# Substitutions in a minibinder against ribosomal protein bL17

The surface that the binder covered on bL17, a protein of the bacterial large ribosomal subunit, was mostly helical, with nonpolar side chains lying among arginines and lysines. The binder was an acidic, 73-residue miniprotein that met it mainly through two helices.

Target sequence: MNHNKSYRKLGRRADHRKAMLKNMTISLIKAERIETTVTRAKELRKFAERMITFGKKNTLASRRNAFAFLRDEEVVAKIFNEIAPKYAERNGGYTRIIKTSVRKGDSAEMAIIELV

Starting binder sequence: DREEFFLDLFDEGWERFVEENAEAFELAADEGSEEASDIYIDLLEIFMERMTPLIAREERIFEAEEAAEEAAQ

This is the structural model for those sequences.
């Protein structure tokens, strides 16, 4: 049993999942509507609304925090300049999840997540 | 440069955070489980909350150093 080997594997899995959420958040912000599994949509909703909340705070620190995660200046700018201002009077609930179908290959429940 | 410093700070923070919370990340590893997905997102939100004041502190340090350099000219 190699304890260091287990931690390295766990860290790589967490890094891959973090990268996936980053890429999905970028896609959602750009297209404002994407299709994924229901589980992924629920996960993405919580995090995407966090990014929008950073934009509502609109401080240098919140912008650097968003950029350090997303690594995409255009998406961060869209969040801070276009998306977050739309929700100035709303506290949460910036996304909607609509269940659509069951995916044939793995029977996953599919959904559309979109900005409201 | 300044941007590279903040990216490195964020990456090092994430690596340490995963190590410090290894059991919780193991529970979060089952991507097919709604509970595991909720745990993962909670962990990520905690990490982001941890990093926000660190980034703000480093910004204040950079601003203070720039002001001292300008006053010396």
């Amino acid at each position: 049993m190699n304890h260091n080997k287990s931690y390295r594997k766990l860290g790589r899995r967490a890094d891959h999942r973090k990268a996936m959420l980053k890429n999905m958040t970028i896609s959602l912000i750009k297209a404002e509507r994407i299709e994924t599994t229901v589980t992924r949509a629920k996960e993405l909703r919580k995090f995407a609304e966090r990014m929008i909340t950073f934009g509502k705070k609109n401080t240098l620190a919140s912008r650097r925090n968003a950029f350090a995660f997303l690594r995409d200046e255009e998406v961060v700018a869209k969040i801070f300049n276009e998306i977050a201002p739309k929700y100035a009077e709303r506290n949460g609930g910036y996304t909607r999840i609509i269940k659509t179908s069951v995916r044939k290959g793995d029977s996953a429940e599919m959904a559309i997540i979109e900005l409201v | 440069d300044r941007e590279e410093f903040f990216l490195d700070l964020f990456d090092e923070g994430w690596e340490r955070f995963v190590e410090e919370n290894a059991e919780a990340f193991e529970l979060a590893a089952d991507e097919g489980s709604e509970e595991a997905s909720d745990i993962y997102i909670d962990l990520l939100e905690i990490f982001m909350e941890r990093m926000t004041p660190l980034i703000a502190r480093e910004e204040r340090i950079f601003e203070a150093e720039e002001a001292a350099e300008e006053a010396a000219q």

All structures and binding outcomes here were computed rather than measured. Each mutant was made from, and compared with, the best design up to that point, called the baseline. Substitutions always refer to the binder.

## I41Y

Binder I41, in the second helix, packed against target E43 and K46. With I41Y, the predicted affinity fell sharply. No reliable bound arrangement emerged, perhaps because the site fitted isoleucine too closely to accept an aromatic ring.

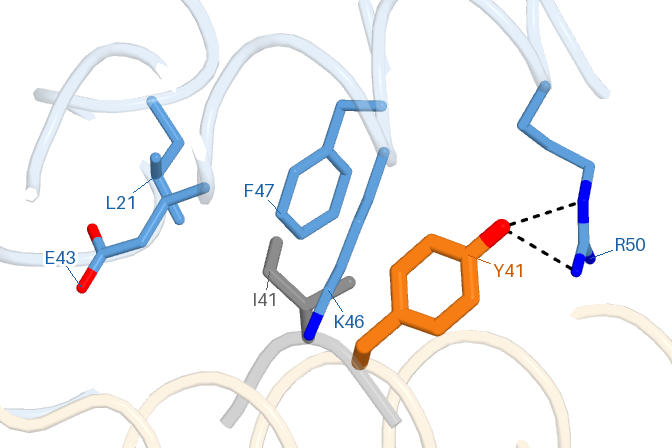
I41Y near target E43 and K46, with the old side chain gray, the new one orange and target residues blue. Throughout, dashed lines are the polar contacts of just the one model drawn; the text counts only contacts that most of the models share.

## F10I and E26R

In the first helix, binder F10 lay against target A68 and F69, while binder E26 grazed target L10. The double mutant was predicted to bind more weakly than the baseline. I10 reached only A68, and R26 still just brushed L10. Losing the aromatic contact with F69 may have mattered, but salt bridges elsewhere also disappeared, and neither substitution was tested alone.

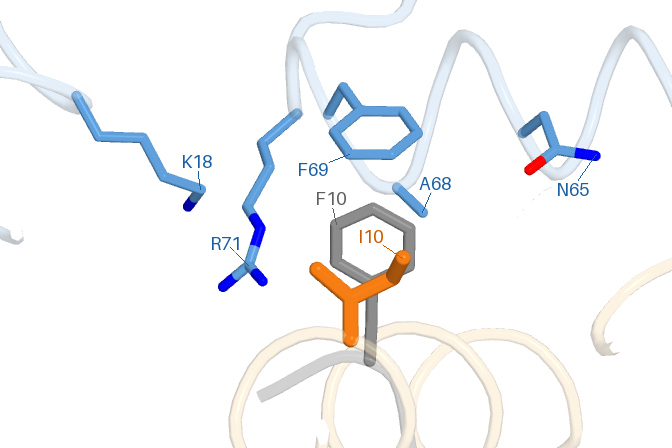
F10I with target K18, A68 and F69.

## A36R and Y40K

Binder A36 made slight contact with target R17. Binder Y40 packed against target R17 and L21 and hydrogen-bonded to the backbone of A14 and K18. Predicted affinity showed a steep decline from the baseline, and the complex could not be modelled with confidence. Both substitutions brought positive charge toward a basic patch, and one also removed a ring, so either could have been responsible.

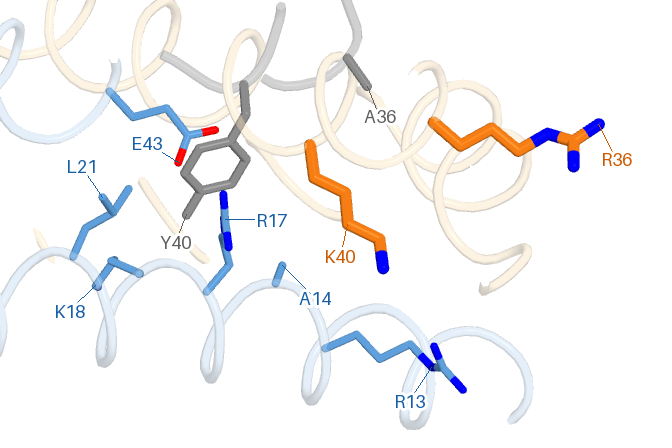
A36R and Y40K with target R13, R17, K18 and L21.

## I41V

This substitution trimmed one carbon from the binder isoleucine resting on target E43 and K46. The modelled affinity fell. V41 kept both partners, although distant binder contacts with target R64 were lost. Valine probably filled the site less well, again suggesting a close fit around isoleucine.

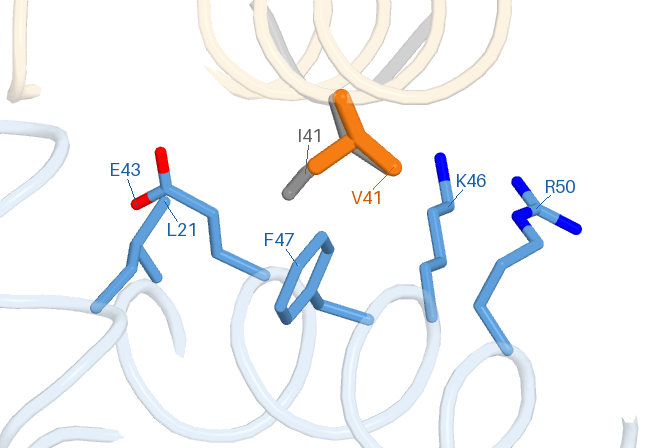
I41V with target E43, K46 and F47.

## I41V and D42N

Here the same trimming beside target E43 and K46 was paired with a change at binder D42, which had no consistent target partner. The mutant was predicted to be a much weaker binder than the baseline, and its placement was uncertain. D42N apparently deepened the penalty of valine, for reasons the contacts did not reveal.

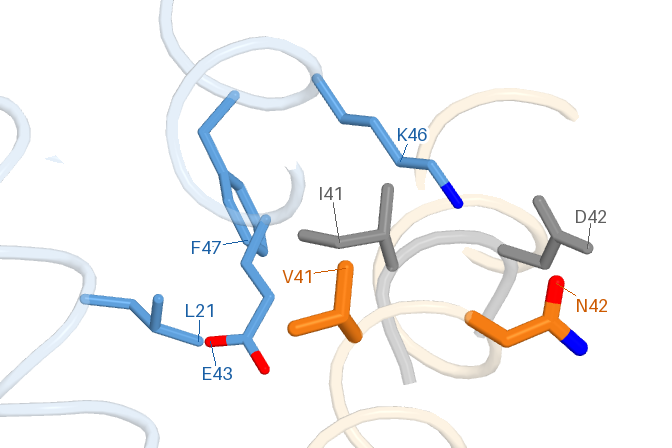
I41V and D42N with target E43, K46 and F47.

## E3Y and E34I

Binder E3 formed a salt bridge with target R64 and touched F67, while binder E34 paired with target K42. Computed affinity showed a large drop from the baseline, with no dependable model of the complex. Removing acids that faced basic residues plausibly cost electrostatic attraction, though their separate effects remained unknown.

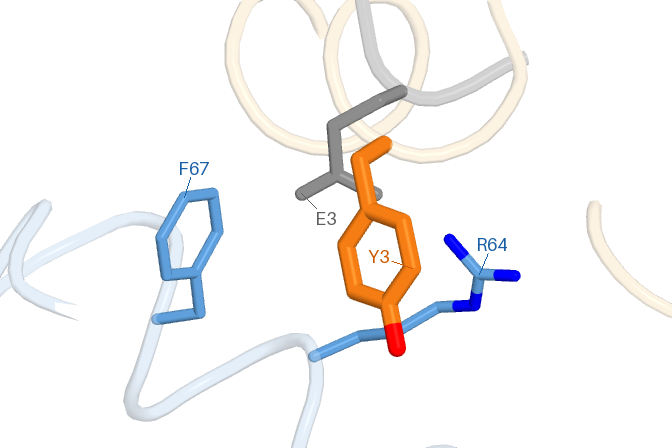
E3Y, laid onto the earlier design's pose, with target R64 and F67.

## F25M

Binder F25, in the first helix, covered target L10 and A14. With F25M, the predicted affinity stayed about where it was. Methionine retained L10 but lost A14, suggesting that a flexible nonpolar chain could do most of the ring's work. The baseline kept phenylalanine.

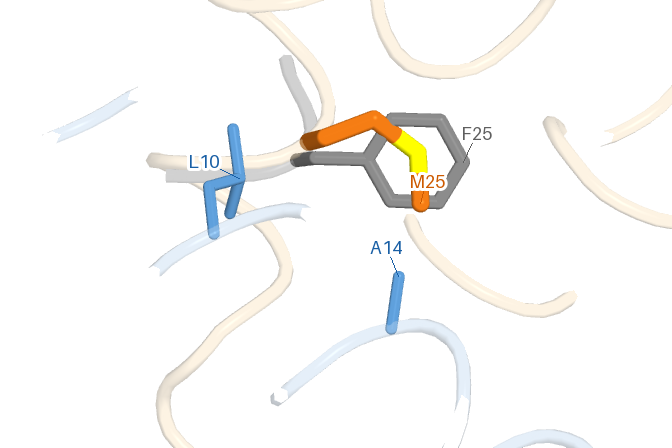
F25M with target L10 and A14.

## W14Q and I41K

Binder W14 packed against target A14 and K18 and hydrogen-bonded to D15, while binder I41 contacted target E43 and K46. This mutant was expected to bind far more weakly than the baseline, and it had no trustworthy bound model. Both helices had lost a hydrophobic side chain, and the new lysine may also have been repelled by target K46.

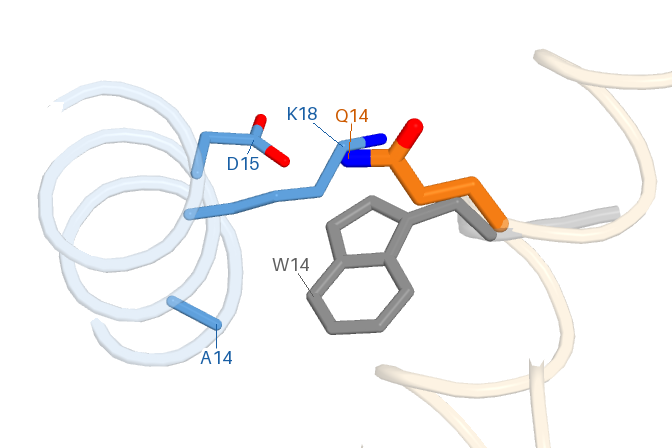
W14Q, laid onto the earlier design's pose, with target A14, D15 and K18.

## F10M and I41Q

These substitutions replaced the binder ring lying on target A68 and F69 and the isoleucine beside target E43 and K46. Predicted affinity declined heavily, and no convincing complex formed in the model. Polar glutamine may have been a poor replacement for isoleucine's packing, but the loss of the ring could have contributed too.

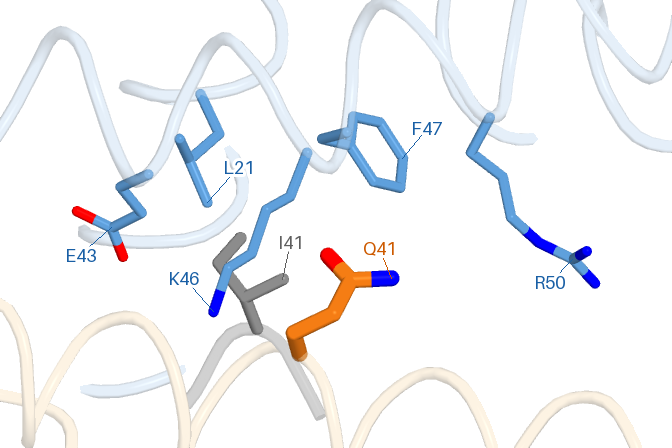
I41Q, laid onto the earlier design's pose, with target E43, K46 and F47.

## Y40F

This substitution removed the hydroxyl from binder Y40, which hydrogen-bonded to the target backbone at A14 and K18 and packed against R17 and L21. The predicted affinity rose, and Y40F became the baseline. F40 packed against target A14, R17 and K18, while binder S37 switched its hydrogen bond from target R17 to E43. The site seemed to suit a plain ring, perhaps because the hydroxyl's bonds had not repaid the cost of shedding water.

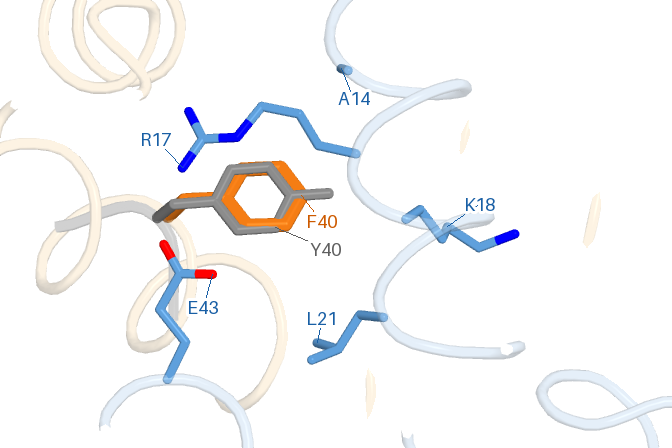
Y40F with target A14, R17, K18 and L21.

## E49N

Binder E49 had paired with target R50 at the start, but in the new baseline its salt bridge was with K57. The E49N mutant was predicted to bind much like the baseline and was not kept. N49 only skimmed target F54. A salt bridge that changed partners so readily probably contributed little.

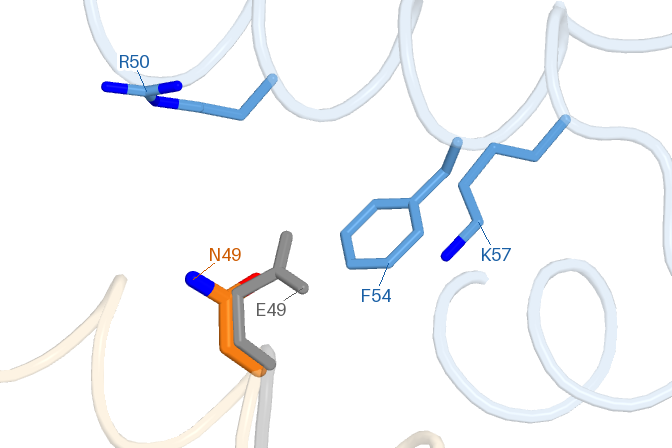
E49N with target R50, F54 and K57.

## A29D and D42N

Binder A29, in the loop between the helices, lightly touched target R13 and R17. Binder D42 by now formed a salt bridge with target K46. Predicted affinity showed an improvement over the baseline, and both substitutions were carried forward.

D29 packed against target R13 and formed a salt bridge with it, while N42 held K46 through a hydrogen bond. Binder I41 and M48 also gained contacts with target F47 and M51, respectively. The new charge pair was a plausible cause, but neither substitution was isolated. D42N had fared badly alongside I41V, so its effect may have depended on the surrounding sequence.

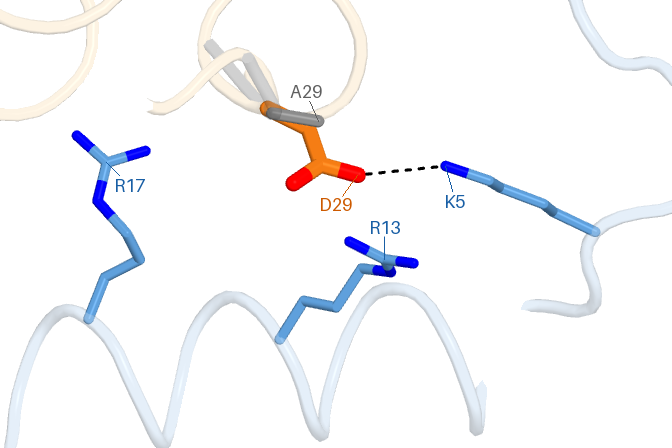
A29D with target R13 and R17.

## W14F

Binder W14 still lay on target A14 and K18, with a hydrogen bond to D15. With W14F, the computed affinity was essentially unchanged, and tryptophan stayed. Phenylalanine packed against the same target residues without that bond, suggesting that aromatic coverage mattered more than hydrogen bonding here.

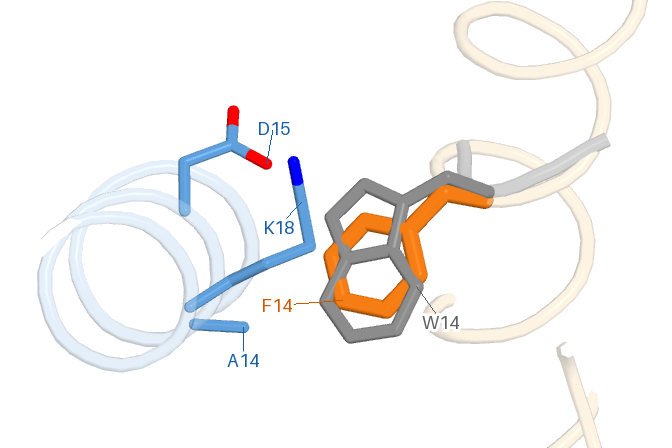
W14F with target A14, D15 and K18.

## L7K

Binder L7, in the first helix, packed against target F67, A68 and R71. The L7K mutant was predicted to be a weaker binder than the baseline. Lysine kept F67 and R71 but lost A68. Its charge probably suited neither the nonpolar patch nor the neighboring arginine.

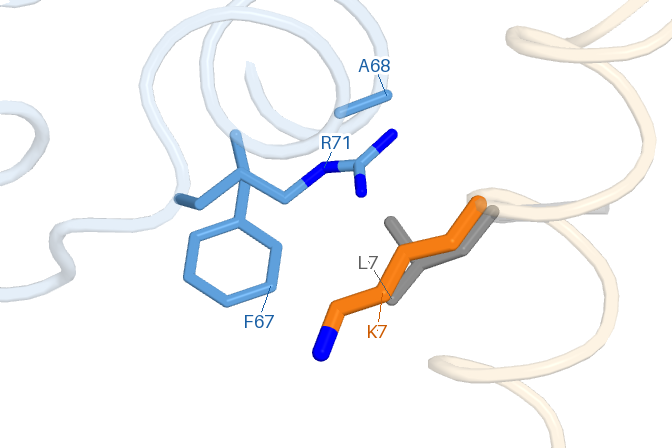
L7K with target F67, A68 and R71.

## L7F

The same binder leucine, against target F67, A68 and R71, was next replaced with phenylalanine. Predicted affinity showed no real departure from the baseline, which kept leucine. F7 preserved those contacts, so the position appeared to favor nonpolar character without rewarding extra bulk.

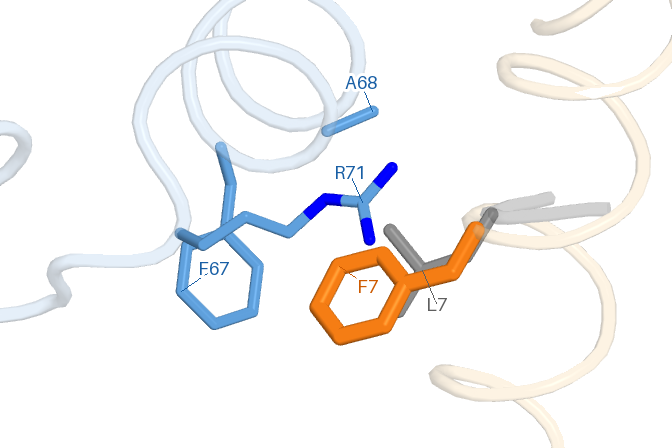
L7F with target F67, A68 and R71.

## L7F and E15Q

The leucine contacting target F67, A68 and R71 again became phenylalanine, together with a change at binder E15, which had no lasting target contact. The modelled affinity held roughly level, and neither substitution was adopted. F7 kept the leucine's partners and Q15 merely grazed target Y7, suggesting that this peripheral charge was dispensable.

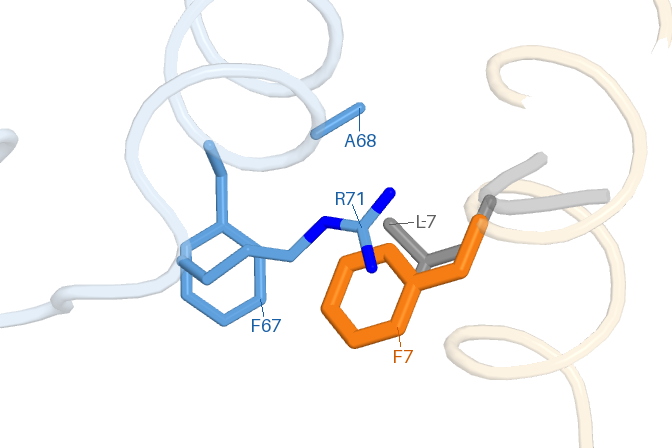
L7F from the double mutant, with target F67, A68 and R71.

## The best design

The best design carried A29D, Y40F and D42N. It had a confidently modelled interface and was predicted to bind far more strongly than the starting binder.

Final binder sequence: DREEFFLDLFDEGWERFVEENAEAFELADDEGSEEASDIFINLLEIFMERMTPLIAREERIFEAEEAAEEAAQ

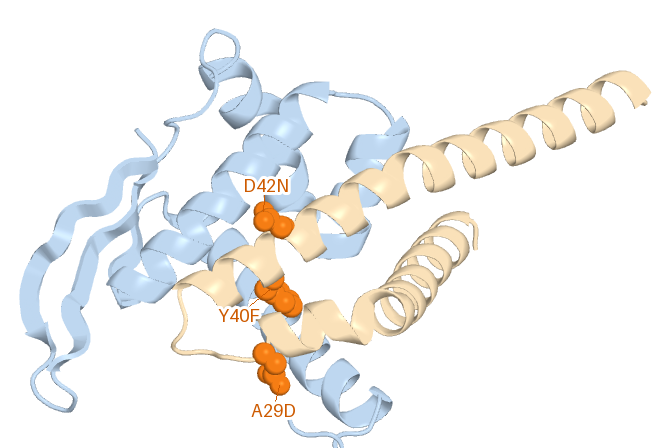
The final complex, with the target pale blue, the binder pale orange and side chains that differ from the start as orange spheres.

## What the predictions favored against bL17

The predictions favored a nonpolar center on the binder's second helix: phenylalanine at 40, against target A14, R17, K18 and L21, and isoleucine at 41, against target L21, E43, K46 and F47. Every mutant that replaced I41 lost predicted affinity. Binder L44 and M48 extended this packing over target F47 and F69, but were never varied.

On the first helix, the models accepted leucine or phenylalanine at 7, tryptophan or phenylalanine at 14, and phenylalanine or methionine at 25. Phenylalanine seemed safest at 10, although it was only replaced in double mutants.

Around this center, the best design placed acids opposite the target's basic residues: binder D11 with target R71, D29 with R13, D38 with K46 and E59 with R64. Not every acid was needed, since neutral amides were tolerated at binder positions 15 and 49, and at 42 alongside A29D. The predictions argued against resizing I41, putting lysine at 7 and, less certainly, placing positive charge near target R17 or removing the acids at binder positions 3 and 34 together.